Engineer: The target is a NadR/Ttd14 AAA domain-containing protein from Erwiniaceae: MSQITSIAFEGMPFTGKTSALKALLHSGFCRHYIPETIVDVTDGQSAQLNDYYKHLAALEQRKKGHHCLIDRSPLSTWVVDQVEPRPFFCSEYLSSIDAIIVFTDAQDNISFPSMSCHSDPSPWMRKENIVKMKSLYEWVCQNGYFRQVPAYSFNSSLFTENSLAKLVQLIDTIRSKK

The starting design is a 65-residue minibinder: NDSDDDSEQEEKFKREFKQFFKVFKLLIKLMREDGPDDPELRRMFIRFVILFVQFLIRVIRHRRR

Folding the sequences together gives this model.
Amino acid sequence: MSQITSIAFEGMPFTGKTSALKALLHSGFCRHYIPETIVDVTDGQSAQLNDYYKHLAALEQRKKGHHCLIDRSPLSTWVVDQVEPRPFFCSEYLSSIDAIIVFTDAQDNISFPSMSCHSDPSPWMRKENIVKMKSLYEWVCQNGYFRQVPAYSFNSSLFTENSLAKLVQLIDTIRSKK
Amino acid sequence: NDSDDDSEQEEKFKREFKQFFKVFKLLIKLMREDGPDDPELRRMFIRFVILFVQFLIRVIRHRRR
């Protein structure tokens, strides 16, 4: 029995999420990944459009019979909405996502050499937001769900071959539960 | 009104418009494949129109008289 599964990677910046997605794609473990295409989350309409696009792309991959990995999800929009409250989160776009893996990294200090110093930084890079956004991701992991989507924690403190193998094992476990 | 802010905002609008075009192409592809009968894709099309109209309103307000 093959259950086609779309899994979103979530977490604070610099937790290795995007690097892990690219490593899985490069290794051939996953051939279909949906990248983050809009990064200006302070423009909430861009965040809604990004979530909309990822939803459509995930639906396309499912119709083709492909597992896919997704770089962030409406959970990211919801997290930003909690620290800069705007109604940009749309729960409908979660319906194409079967599970969320939240990257947790023990090196969560806020050393951001280029992104937070040059202009009005995104909500992710503002120091007053970081503690709250981390706590929201931790709450999701402890709750085990975001809305009706199962959520799993993955500690990527030391990204090595062993870490990638553990991530593959988690993904395989998620896919077998469906 | 700051002319540097206006130029930055216009570049953001251009990027956003390109994203709307990319999204539209994917939406039409899926609707052609499944047909217009899929209620979810029909709802998604309506949402696309709403998002695009809201975008146009933002552009018009920025270029206000």
């Amino acid at each position: 029995m093959s259950q086609i599964t779309s899994i979103a990677f979530e977490g604070m910046p610099f937790t290795g999420k995007t690097s892990a997605l690219k490593a899985l794609l490069h290794s051939g473990f996953c051939r279909h990944y949906i990248p983050e295409t809009i990064v200006d989350v302070t423009d909430g309409q861009s965040a809604q459009l990004n979530d909309y696009y990822k939803h459509l792309a995930a639906l396309e991959q499912r119709k083709k019979g492909h597992h896919c990995l997704i770089d962030r999800s409406p959970l990211s929009t919801w997290v930003v909405d909690q620290v800069e409250p705007r109604p940009f989160f749309c729960s409908e776009y979660l319906s194409s996502i079967d599970a969320i893996i939240v990257f947790t990294d023990a090196q969560d200090n806020i050393s951001f050499p280029s992104m937070s110093c040059h202009s009005d930084p995104s909500p992710w890079m503002r120091k007053e937001n970081i503690v709250k956004m981390k706590s929201l991701y931790e709450w999701v992991c402890q709750n085990g769900y975001f809305r009706q989507v199962p959520a799993y924690s993955f500690n990527s403190s030391l990204f090595t071959e062993n870490s990638l193998a553990k991530l593959v094992q988690l993904i395989d476990t998620i896919r077998s539960k469906k | 009104n700051d002319s540097d802010d206006d130029s930055e905002q216009e570049e953001k609008f251009k990027r956003e418009f390109k994203q709307f075009f990319k999204v539209f192409k994917l939406l039409i592809k899926l609707m052609r494949e499944d047909g217009p009968d899929d209620p979810e894709l029909r709802r998604m099309f309506i949402r696309f129109v709403i998002l695009f109209v809201q975008f146009l309103i933002r552009v018009i307000r920025h270029r206000r008289r």

Where does it sit?

Analyst: Two binder helices cover the target's helical surface at Leu49, Tyr52, Tyr53 and Leu56. Around that patch lie the target's Asp43, Gln45, Glu60 and Lys63, and a loop carrying Glu92 and Tyr93. Every structure and binding change here is a computational prediction rather than an observation.

Engineer: What does changing the binder's arginine 43 to aspartate do?

Analyst: The modelled interface improves, and this candidate becomes the reference. This helix 2 position trades a salt bridge with target Glu92 for a hydrogen bond to Tyr93, while binder Glu40 gains contacts with target Tyr93 and Ser95. Removing the long, positive side chain may let the helix settle against that loop.

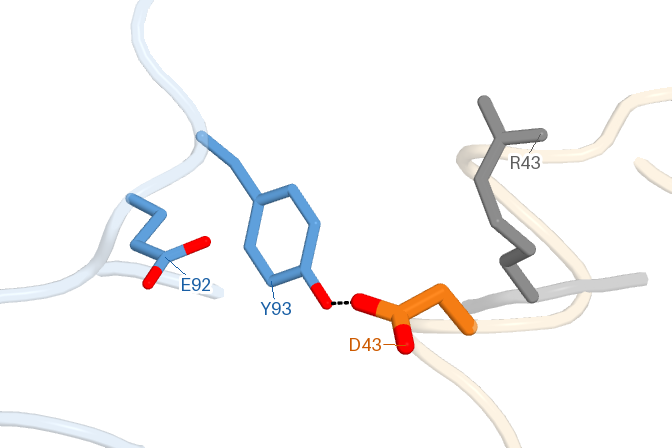
Arginine 43 to aspartate beside target Glu92 and Tyr93, with the old side chain gray, the new one orange and target residues blue. Only one of the repeated predictions is pictured each time, with dashes for its possible hydrogen bonds; a bond that most other predictions lack is treated as absent in the text.

Engineer: And arginine 47 to lysine, one turn along?

Analyst: It is predicted to be harmless, without displacing the reference. Both side chains rest on target Tyr52, but lysine exchanges the Tyr93 contacts for a salt bridge to Glu92, apparently an even trade.

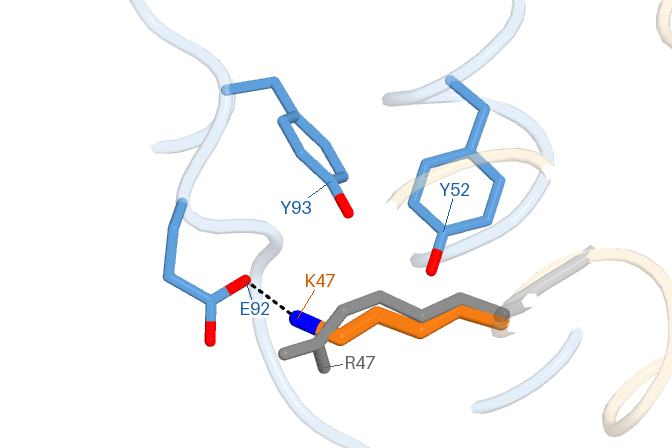
Arginine 47 to lysine, with target Tyr52, Glu92 and Tyr93.

Engineer: What about glutamine 19 to serine with glutamate 40 to aspartate?

Analyst: The pair underperforms badly in silico. On helix 1, Ser19 leaves target Leu49 for Val39 and the backbone of target Asp40. The binder's shortened residue 40 loses target His55, Tyr93 and Ser95. Insufficient reach is a plausible cause, though either substitution could be responsible.

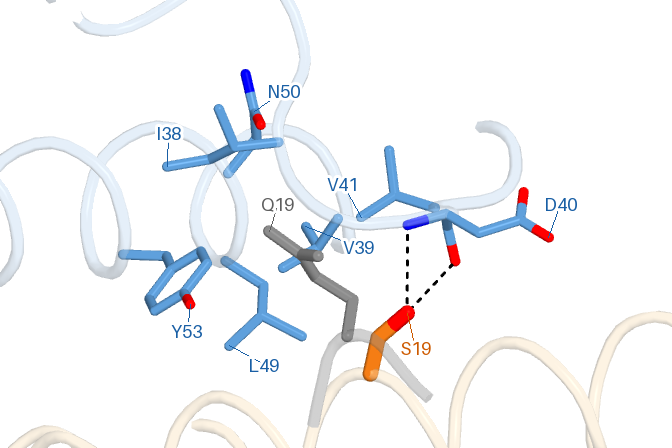
Glutamine 19 to serine, near target Val39, Asp40 and Leu49.

Engineer: How does valine 23 to isoleucine fare?

Analyst: The modelled interface deteriorates. This helix 1 residue keeps target Leu49 and Tyr53 and adds Tyr52, but binder Glu40 loses its hydrogen bond to target His55 and its packing against Tyr93. Extra bulk in the middle may shift the edges.

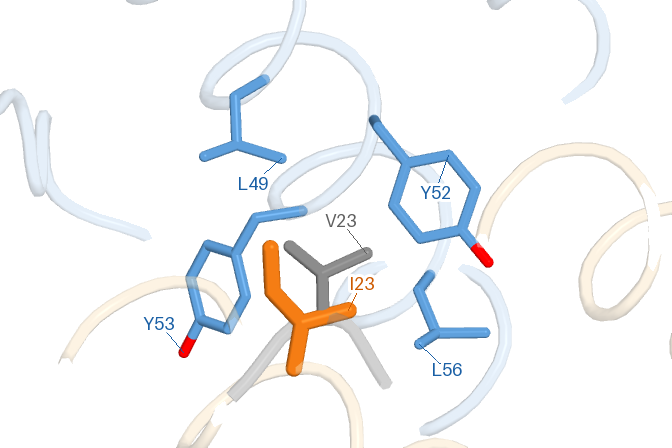
Valine 23 to isoleucine among target Leu49, Tyr52, Tyr53 and Leu56.

Engineer: Take arginine 15 to isoleucine together with leucine 51 to glutamate.

Analyst: That is predicted to be very harmful. Binder Arg15 only grazes target Ile38, whereas Leu51, on helix 2, lies against target Gln45, Gln48 and Tyr52. Neither replacement holds a lasting contact. Exchanging leucine's packing for a charge seems the likelier cost, but it is not isolated.

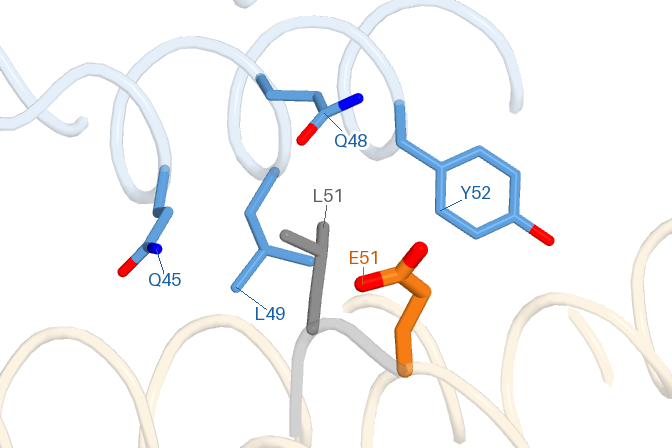
Leucine 51 to glutamate, with target Gln45, Gln48, Leu49 and Tyr52.

Engineer: And glutamine 19 to glutamate plus phenylalanine 20 to valine?

Analyst: This candidate underperforms by a wide margin in silico. Both original residues touch target Leu49, and a new charge beside a smaller hydrophobic group may suit that leucine poorly. The candidate's placement is too uncertain to describe new contacts.

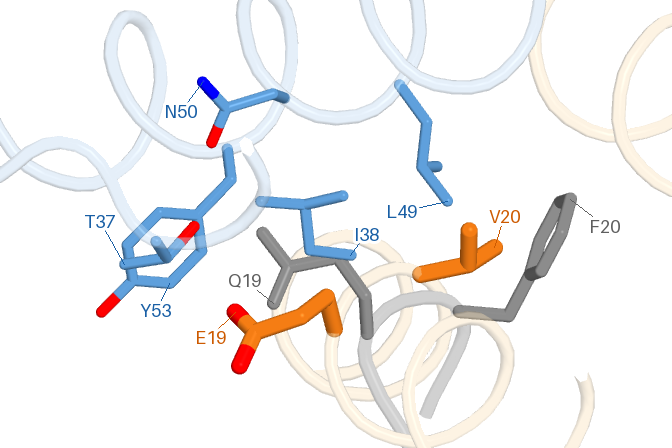
Glutamine 19 to glutamate and phenylalanine 20 to valine, laid onto the reference pose near target Leu49 and Tyr53.

Engineer: What happens with leucine 30 to arginine?

Analyst: The modelled interface holds level, so the reference stays. Late in helix 1, arginine gives up target Leu56 and forms a salt bridge with Glu60, but also sits near the target's positive Lys63. These effects may cancel.

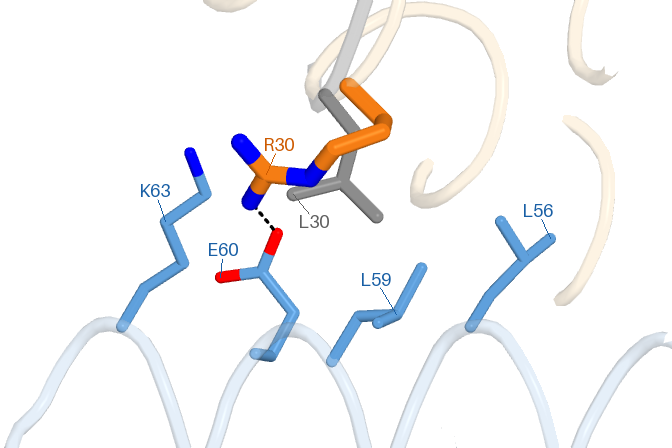
Leucine 30 to arginine beside target Leu56, Glu60 and Lys63.

Engineer: Leucine 26 to proline?

Analyst: The modelled interface deteriorates sharply. Leucine nestles among target Tyr53, Leu56, Ala57 and Glu60, while proline keeps no stable contact. Lacking a backbone amide hydrogen, proline probably also disturbs helix 1.

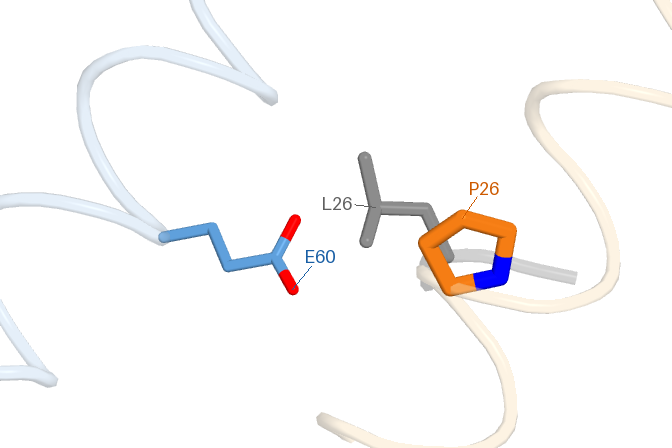
Leucine 26 to proline near target Glu60, with the old binder laid onto the new pose.

Engineer: What about glutamine 19 to tyrosine?

Analyst: It is predicted to be harmful. The ring retains target Leu49, adds Ile38 and Tyr53, and hydrogen-bonds to Thr37. Across the interface, however, binder Glu40 loses target Tyr93 and Ser95. Accommodating the ring may pull the binder away from that loop.

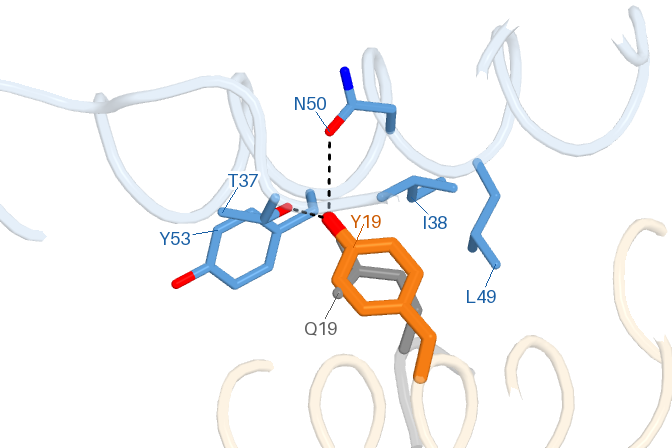
Glutamine 19 to tyrosine among target Thr37, Ile38, Leu49 and Tyr53.

Engineer: How about valine 23 to threonine with phenylalanine 48 to leucine?

Analyst: This candidate outperforms in silico and becomes the reference, keeping binder Asp43. Threonine, about valine's size, touches target Tyr52 as well as Leu49 and Tyr53. On helix 2, Phe48 leans on target Leu49, whereas Leu48 only brushes Leu49 and Tyr52. Less bulk may help the helices seat, but neither substitution can be credited alone.

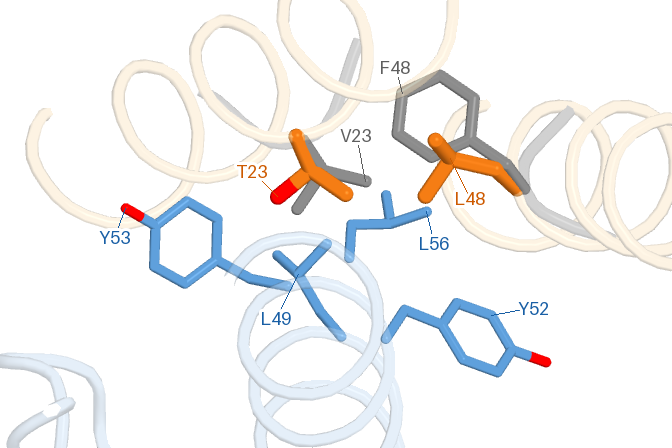
Valine 23 to threonine and phenylalanine 48 to leucine, with target Leu49, Tyr52 and Tyr53.

Engineer: From there, methionine 44 to isoleucine?

Analyst: It is predicted to be harmless, and is not carried forward. The branched side chain on helix 2 keeps target Leu56 and Tyr93 but loses Tyr52 and His55. Binder Leu48 now rests against target Tyr52, perhaps compensating.

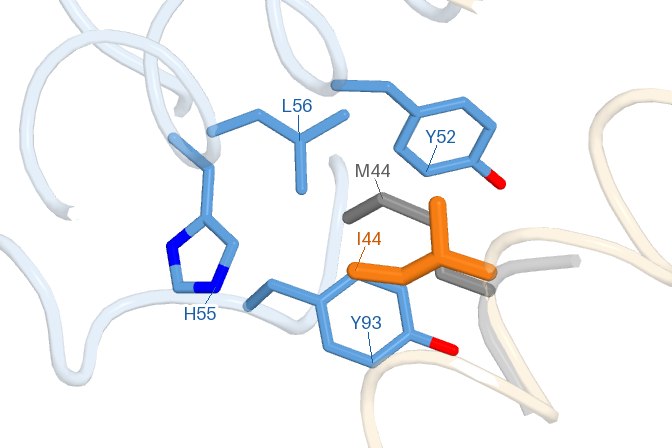
Methionine 44 to isoleucine among target Tyr52, His55, Leu56 and Tyr93.

Engineer: What does arginine 47 to lysine do in this background?

Analyst: It matches the reference in silico, so arginine stays. Lysine still lies against target Tyr52 and Tyr93, swapping the Tyr93 hydrogen bond for a Glu92 salt bridge. Either long, positive side chain seems to fit.

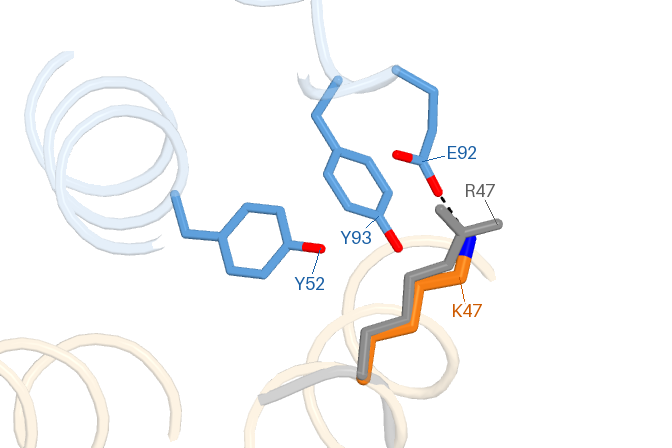
Arginine 47 to lysine beside target Tyr52, Glu92 and Tyr93.

Engineer: And leucine 30 to tyrosine with leucine 51 to phenylalanine?

Analyst: Together they are predicted to be very harmful. Binder Tyr30 trades packing on target Leu56 for Leu59 and hydrogen-bonds to the nearby backbone. Binder Phe51 keeps target Gln45 and Leu49 but loses Gln48 and Tyr52. One or both rigid rings may fit poorly where leucine sits.

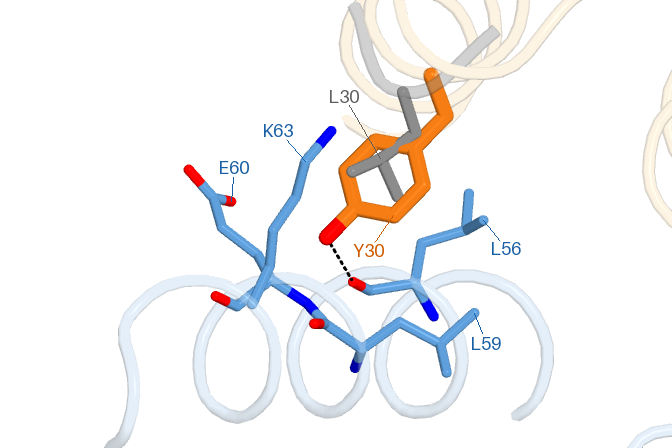
Leucine 30 to tyrosine, with target Leu56, Leu59 and Glu60.

Engineer: Consider glutamine 19 to methionine plus methionine 44 to isoleucine.

Analyst: The modelled interface is about as good, and neither is kept. Binder Met19 extends beyond target Leu49 to Thr37, Val39 and Tyr53, while binder Ile44 again gives up target Tyr52 and His55. The added packing brings no evident benefit.

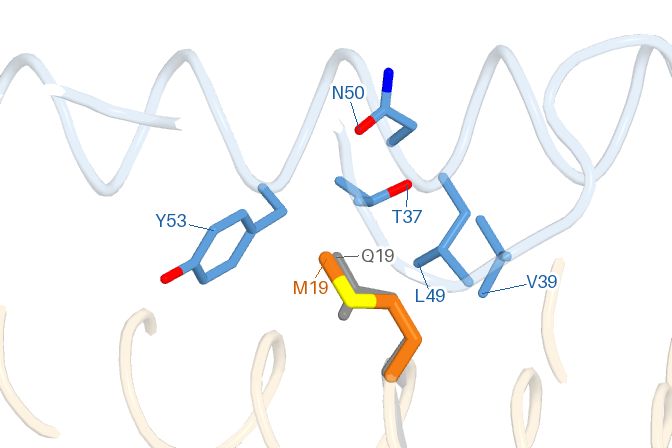
Glutamine 19 to methionine near target Thr37, Val39, Leu49 and Tyr53.

Engineer: Glutamine 19 to leucine, alone?

Analyst: The substitution is predicted to be harmless, leaving the reference in place. Leucine holds target Leu49 and adds Thr37, Val39, Asn50 and Tyr53. The contacts do not explain why this yields no gain.

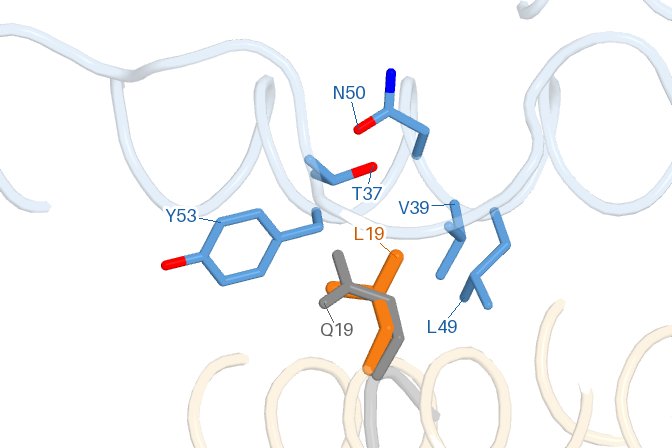
Glutamine 19 to leucine among target Thr37, Val39, Leu49, Asn50 and Tyr53.

Engineer: What about arginine 15 to lysine?

Analyst: It ties in silico and is not adopted. Arginine skims target Val39, and lysine skims Ile38 and Val39. Keeping the charge at this peripheral helix 1 position presumably disturbs little.

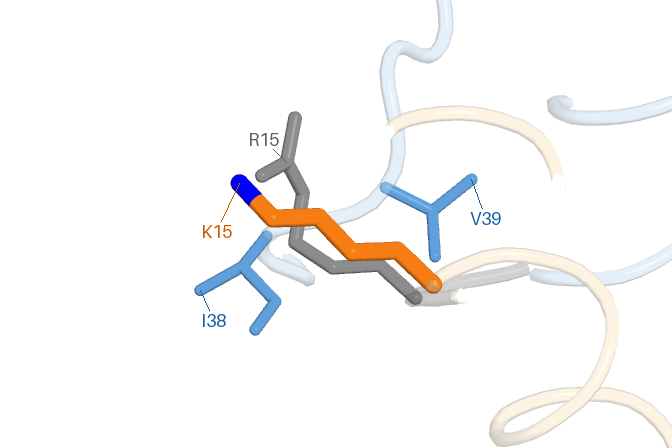
Arginine 15 to lysine beside target Ile38 and Val39.

Engineer: And the binder's aspartate 43 to methionine?

Analyst: The modelled interface neither improves nor deteriorates appreciably, so aspartate stays. Its hydrogen bond to target Tyr93 gives way to a glancing contact. This suggests the earlier gain owes more to removing arginine than to forming that bond.

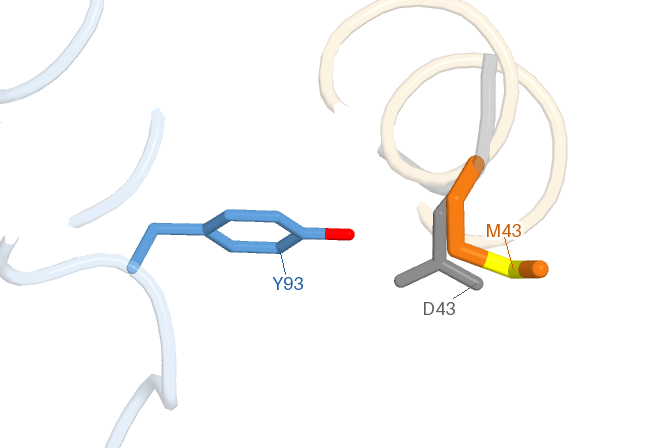
Aspartate 43 to methionine next to target Tyr93.

Engineer: Which design comes out best overall?

Analyst: The one combining valine 23 to threonine, arginine 43 to aspartate and phenylalanine 48 to leucine. It far outperforms the start in silico, and its interface is confidently predicted: NDSDDDSEQEEKFKREFKQFFKTFKLLIKLMREDGPDDPELRDMFIRLVILFVQFLIRVIRHRRR

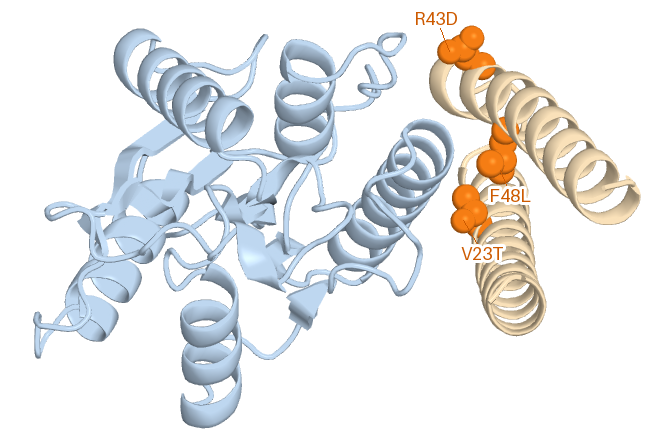
The final complex, with the target pale blue, the binder pale orange and side chains that differ from the start as orange spheres.

Engineer: So what does this target want from a binder?

Analyst: The predictions favor moderately sized, mostly nonpolar side chains over target Leu49, Tyr52, Tyr53 and Leu56. Binder Thr23, Leu26, Met44 and Leu51 carry much of that packing, with isoleucine tolerated at 44. Threonine at 23 and leucine at 48 are supported only as a pair.

At the rim, they favor polar side chains with reach: binder Glu40 to target His55 and Ser95, binder Lys29 to target Glu60, binder Glu33 and Asp34 to target Lys63, and binder Arg58 to target Asp43, although no candidate substitutes those salt-bridging residues. On the binder, position 47 accepts arginine or lysine, 43 aspartate or methionine, 30 leucine or arginine, and 19 glutamine, leucine or methionine.

They disfavor proline at 26, isoleucine at 23, tyrosine at 19 and arginine at 43. Shortening Glu40 or Phe20, putting serine or glutamate at 19 or tyrosine at 30, and making 51 charged or aromatic also look risky, though that evidence comes only from paired substitutions. Extra contacts alone are no sign of a predicted gain, especially when the binder loses contacts with the target's Tyr93 loop in exchange.